Tuning a minibinder against laminin alpha-3

The starting design was an 83-residue minibinder that laid two helices across a patch made mostly of loops. Its target was the laminin IV type A domain of mouse laminin subunit alpha-3.

Target sequence: HKQRAKFVDMMGWRLETADGVDVPVSFNPGSNSMVADLQELPPSVHSASWVAPPSYLGDKVSSYGGYLTYHAKSFGLPGDMVLLGKQPDVQLTGQHMSLIHKEPSDPRPDRLHHGRVQVIEGNFRHEGSSAPVSREELMTVLSRLERLHIRGLHFTETQRLTLGEVGLEEASDTGSGPRAHLVEM

Starting binder: SKEELKRRAKERIKRSEKIVDAAYMKEKKKLRKAVEKLAKKEGLSPEEAQELFNMANTKLRGEFRRILIAIVDRIKEELRAAL

Modelled complex:
Amino acid sequence: HKQRAKFVDMMGWRLETADGVDVPVSFNPGSNSMVADLQELPPSVHSASWVAPPSYLGDKVSSYGGYLTYHAKSFGLPGDMVLLGKQPDVQLTGQHMSLIHKEPSDPRPDRLHHGRVQVIEGNFRHEGSSAPVSREELMTVLSRLERLHIRGLHFTETQRLTLGEVGLEEASDTGSGPRAHLVEM
Amino acid sequence: SKEELKRRAKERIKRSEKIVDAAYMKEKKKLRKAVEKLAKKEGLSPEEAQELFNMANTKLRGEFRRILIAIVDRIKEELRAAL
């Protein structure tokens, strides 16, 4: 039996602005999520991304064909939160290539967003050029994954962000995992 | 050259961002003190005081953001006219 186990490791996730400035975060063990307070950030900040800890990096070829999933929420005053411009939702970087994915639907203010992207070449484009990605290129990135980013900032005037349950599916030959969802590739 | 004009515009934008951000931080400090004073006067709980600050700060931050957008738009208009 071919199965996929879902790897989740929320400890160590960071939030980083486009200028490389770290935003303080705290871990909520009850929800297995990271929390970032944006209320005191300077007004020039228009972009911030969640940055994966080392446990999501390195040789991730076994994740090809599986899903990256996550839960994200943006909190703020309802009348003040306007969707920012188009930006990638997921970015994979490795071996001098950066591949991006844009979720088909936009999140909504104060609503939990369930992000889900299958790790296959058809779901990614090259950063900058937006050129199609070959299977070989995706596998090259996955063989030595150096950065995994998930978009944090979606709306103007966001007060708080959460990211939880970032799951990366990996191929497993364990057949009998008691609580795993089976994903056949 | 066109590349030099674009580079100079980017530098002006970056400088403007720093100036506006610094002005915001100064005004935020004043706002925090004003909220603390009001919270003491009105007997607000720490949670109530924090929420009051959050609401007021969101509006303050938005005001500075609008100023920055106007400045950046002007710089971009000047660049387009020079190109």

Every structure and binding effect described here came from computation, not experiment.

On the binder's first helix, E17, D21 and Y24 rested against the target's P42, P43 and S44, while K28 and R32 formed salt bridges with target E40. The second helix met the same loop and also reached target D80, E157 and Q159. Each round mutated the template, meaning the best design so far.

Round 1 tried V72E, at a second-helix valine with no steady target contact. Modelled in the complex, the variant seemed no different as a binder, and it was set aside. The glutamate only grazed target H46. New hydrogen bonds to target Q39 may have balanced a lost salt bridge between binder R61 and target E157.

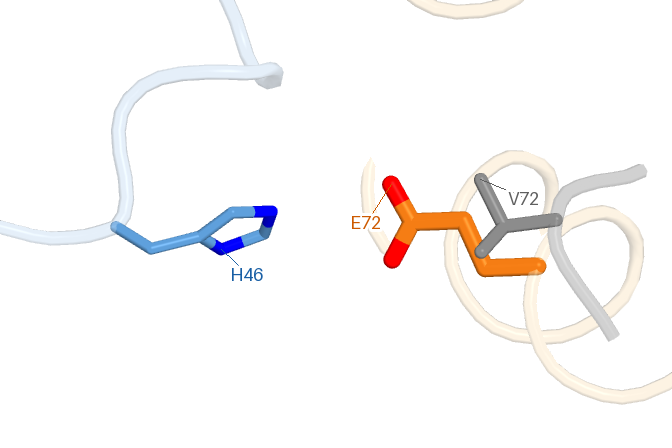
V72E beside target H46, with the old side chain gray, the new one orange and the target's residues blue. Dashes in these pictures mark polar contacts in a single prediction; the description keeps to bonds found in a majority of the models.

Round 2 combined K14H, D21F and G62I. K14 had paired with target D19, D21 had hydrogen-bonded to the backbone and side chain of target S44, and G62 had brushed target E157. The combination sharply reduced predicted affinity and was dropped. The binder could no longer be placed reliably. Phenylalanine cannot make aspartate's hydrogen bonds and isoleucine needs far more room than glycine, but any of the three mutations could have contributed.

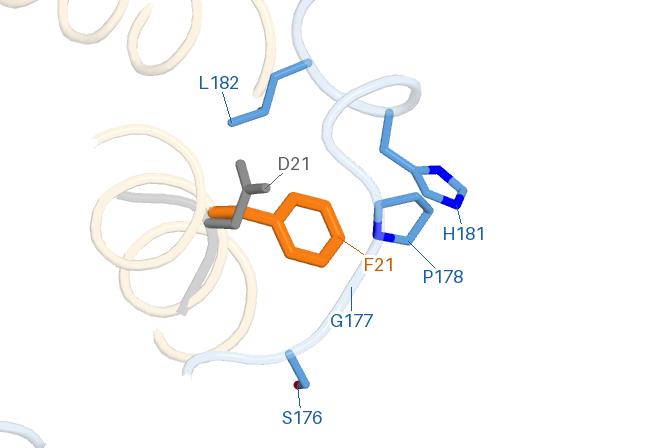
D21F with target S176, G177, P178, H181 and L182, the old binder overlaid on the new pose.

Round 3 looked at F64L, where a second-helix phenylalanine lay against target P43. The prediction was enhanced binding, and the variant became the template. Leucine touched the proline only lightly, but binder V20 now packed against it. Perhaps the smaller side chain let the proline settle between the helices.

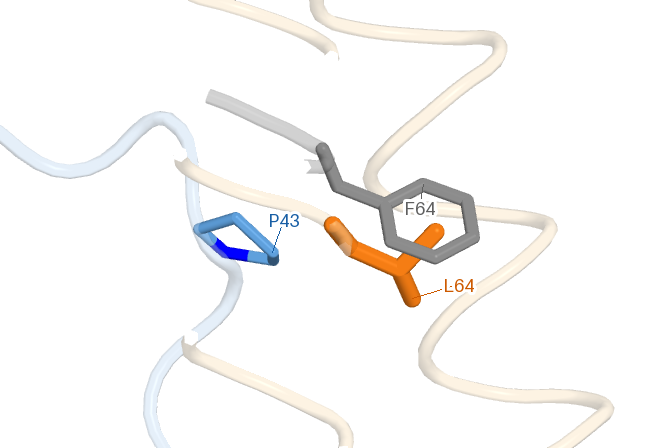
F64L beside target P43.

Round 4 made Y24F, R61V and L64I. Y24 had hydrogen-bonded to the target backbone at Q39, R61 had done so at L41 and P42, and all three residues had touched target P43. The result was a predicted affinity loss, so the template stood. F24 and I64 packed against that proline, but the pose shifted, and binder V20, K28 and R32 lost contacts. Removing two backbone-binding side chains together may have loosened the hold on this loop.

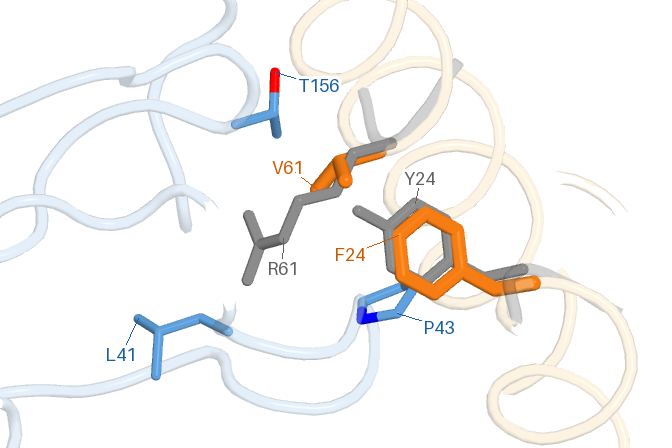
R61V and Y24F with target L41, P43 and T156, the old binder overlaid on the new pose.

Round 5 tested E17H, at a first-helix glutamate resting on target S44. Put simply, the binder was expected to stick about as before, and the mutation was not kept. Histidine leaned on the same serine, suggesting that this contact did not need a negative charge.

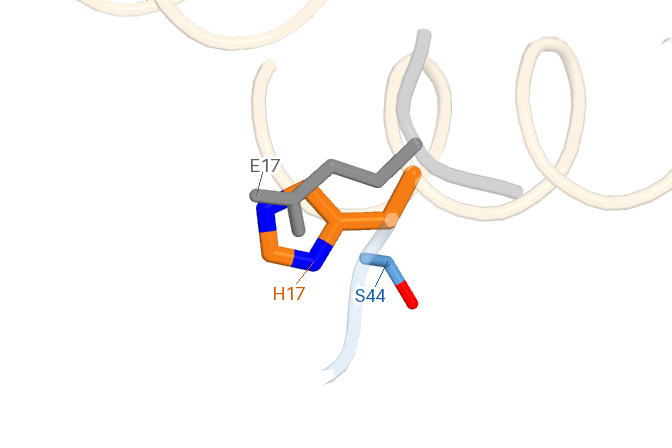
E17H beside target S44.

Round 6 introduced K10R, at a first-helix lysine without lasting target contact. The calculations indicated that it slightly favored complex formation, and it joined the template. Arginine made no steady contact either, so the interface did not explain the gain.

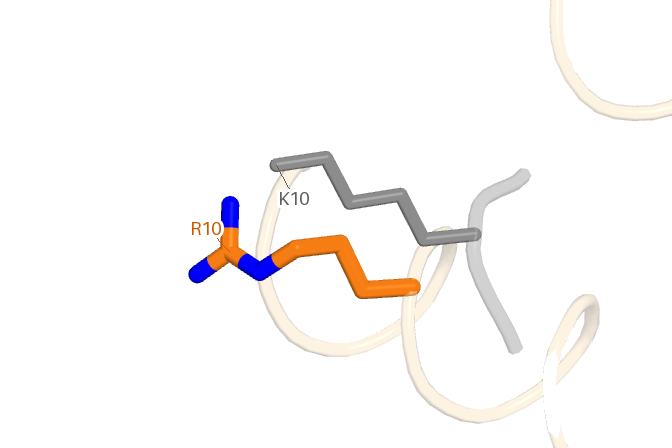
K10R, with no target residue near enough to draw.

Round 7 combined R61V, V72E and K76E on the second helix. R61 had bonded to the target backbone at L41 and P42 and paired with target E157, while V72 and K76 had no regular partners. In the model, this variant seemed a far stronger binder, and it became the template. V61 skimmed target L41 and P43, and E72 hydrogen-bonded to target H46. E76 stayed free. Binder M55 gained packing against target L77, as did binder T58 against target E157 and Q159.

Removing the long arginine may have let the helix seat differently. Yet R61V had been part of a losing set and V72E alone had been neutral, so the gain could only be assigned to the combination.

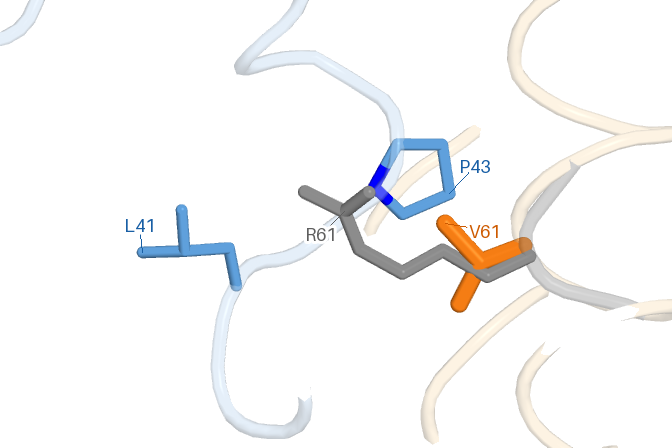
R61V with target L41 and P43, the old binder overlaid on the new pose.

Round 8 made K28N, M55L and K59R. K28 had paired with target E40 and K59 with target D80, and both M55 and K59 had touched target L77. The set was computed to reduce affinity and was discarded. L55 and R59 preserved their contacts, but the short, neutral N28 lost its salt bridge, and binder E17 came near the like-charged target D19. Either electrostatic change might have hurt.

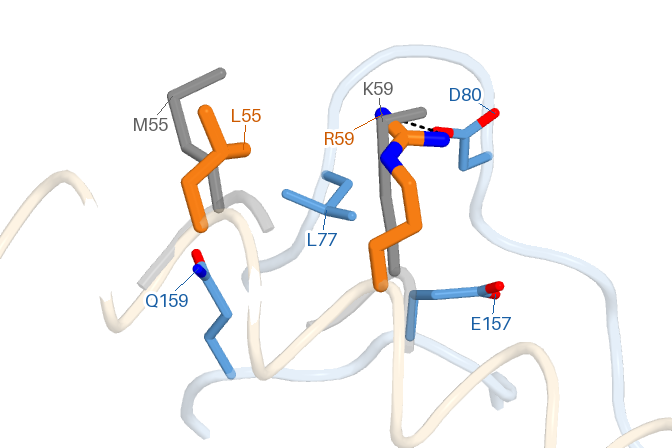
K59R and M55L among target L77, D80, E157 and Q159.

Round 9 brought together S1G, E17H and A70P. Of the old residues, only E17 had steadily touched the target, at S44. The outcome was a slight predicted affinity gain, and all three were carried forward. H17 kept that contact, G1 and P70 made none, and binder V61 packed more fully against target P43. The cause was unclear, particularly as proline usually strains a helix.

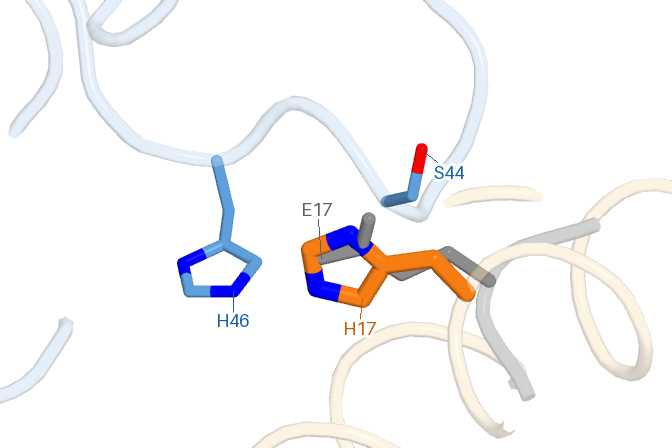
E17H with target S44 and H46.

Round 10 tried G1K, T58N and G62A. G1 had no partner, and G62 had grazed target T156 and E157. T58 had hydrogen-bonded to target Q39 and Q159 while packing against L77, E157 and Q159. In short, this binder was predicted to stick far less tightly, and it was rejected. K1 stayed free, and N58 and A62 each packed only against target E157. Losing threonine's network was a plausible cause, though crowding at position 62 could have added to it.

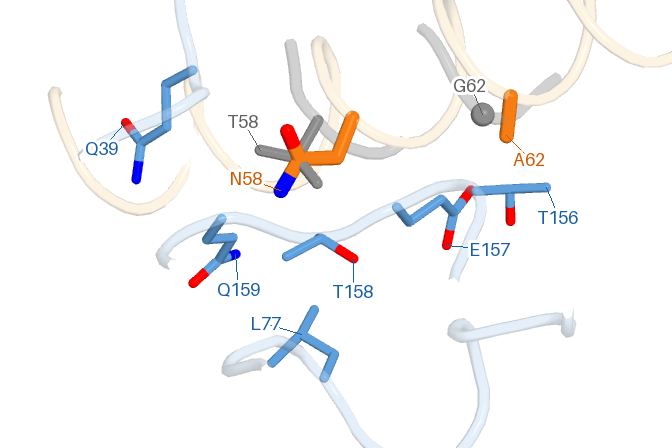
T58N and G62A among target Q39, L77 and T156 through Q159.

Round 11 took M55L alone, replacing the methionine that lay against target L77. The calculations found it roughly neutral toward complex formation, so methionine stayed. Leucine supplied the same hydrophobic contact, which pointed toward K28N or K59R as the trouble in round 8.

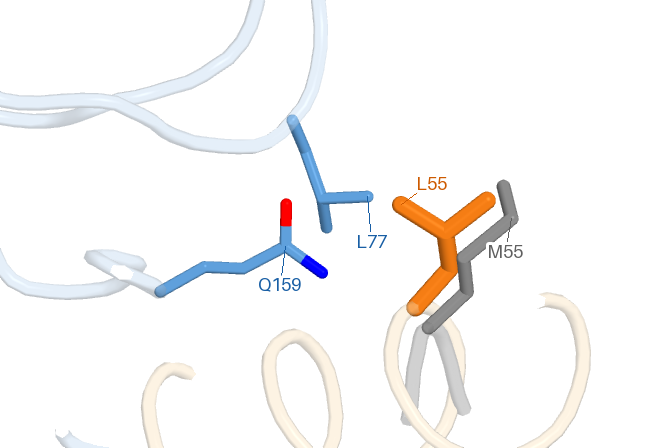
M55L with target L77 and Q159.

Round 12 tested G62N, at the glycine lying close to target T156 and E157. The modelled variant seemed a slightly weaker binder and was passed over. Asparagine packed against both residues and hydrogen-bonded to the backbone of target E157, but binder R65 lost its bond to the backbone of target T156. A side chain here apparently cost more than its contacts repaid.

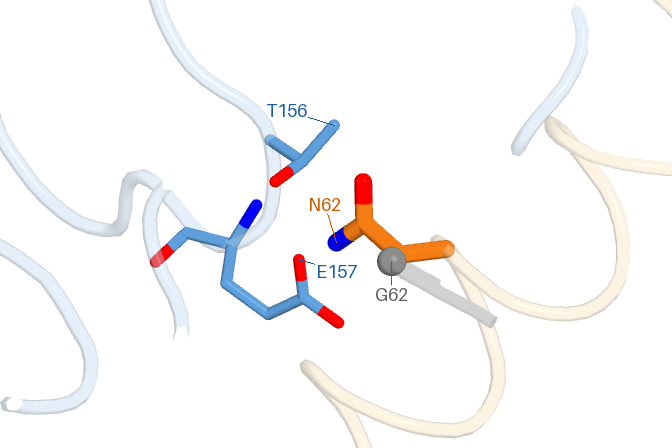
G62N beside target T156 and E157.

Round 13 combined M55W, T58L and G62K. M55 had rested on target L77, T58 had bridged target Q39 and Q159, and G62 had skimmed target T156 and E157. Together they greatly reduced computed affinity, and the template held. W55 still met target L77, and K62 formed salt bridges with target D80 and E157. However, L58 packed without threonine's hydrogen bonds, and binder D21 lost packing against target P42 and S44. The missing hydroxyl and added bulk probably outweighed the new charge pairs.

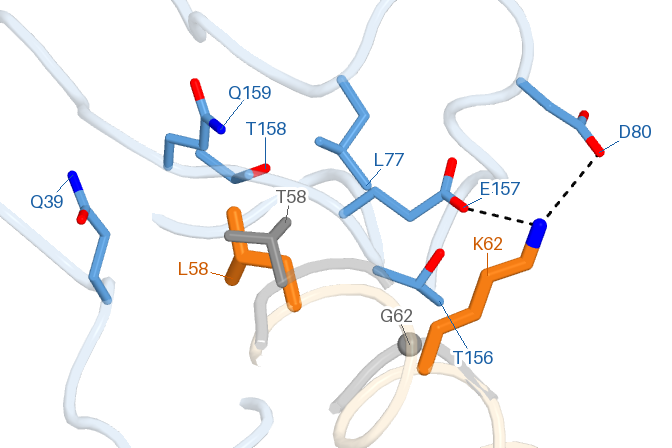
T58L and G62K among target Q39, L77, D80 and T156 through Q159.

Round 14 looked at L38I, at a first-helix leucine outside the interface. The predicted call was essentially no effect on binding, and leucine remained. Isoleucine also stayed clear of the target, which may explain why this conservative swap mattered little.

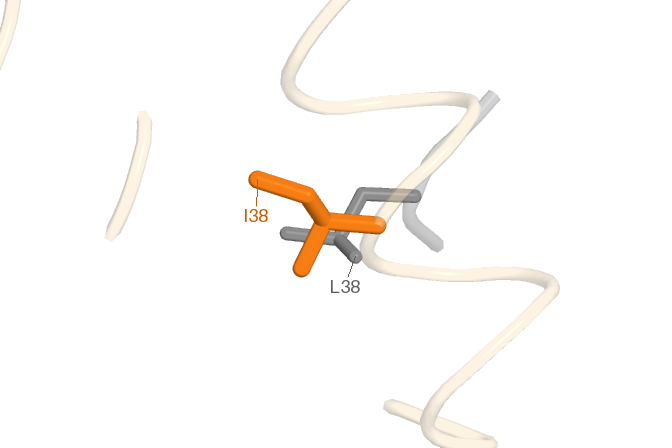
L38I, with no target residue near enough to draw.

Round 15 made K59Y, replacing the lysine paired with target D80. Predicted affinity came out about level, leaving the template unchanged. Tyrosine packed against target L77, perhaps making up for the lost salt bridge.

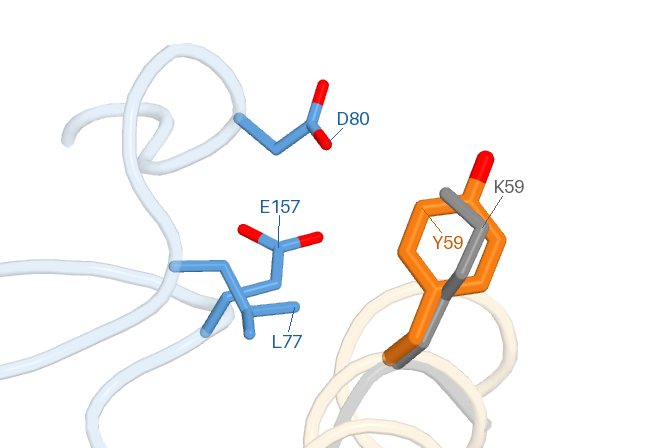
K59Y among target L77, D80 and E157.

The best design was the template from round 9, carrying S1G, K10R, E17H, R61V, F64L, A70P, V72E and K76E. It had a confidently modelled interface and was predicted to bind far better than the start.

Final binder: GKEELKRRARERIKRSHKIVDAAYMKEKKKLRKAVEKLAKKEGLSPEEAQELFNMANTKLVGELRRILIPIEDRIEEELRAAL

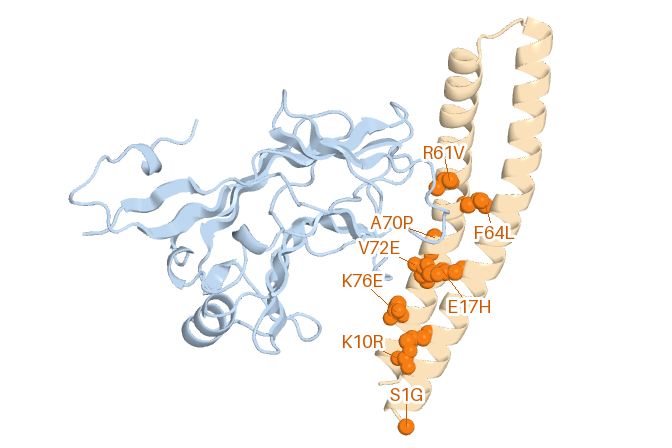
The final complex, with the target pale blue, the binder pale orange and side chains that differ from the start as orange spheres.

The predictions favored a binder that surrounds target P43 with V20, Y24, V61 and L64, with leucine preferred to phenylalanine at 64. Small polar side chains anchored the interface, D21 at target S44 and T58 between target Q39 and Q159. Both looked worth keeping, although they were only ever replaced alongside position 62. Binder R65, I69 and E72 extended the contact to target H46.

Elsewhere on the binder, position 55 accepted methionine or leucine, 59 lysine or tyrosine, and 17 glutamate or histidine. The predictions favored glycine at 62, where every variant with a larger residue fared worse, and they argued against trading the anchoring hydrogen bonds for bulk, even when new contacts appeared.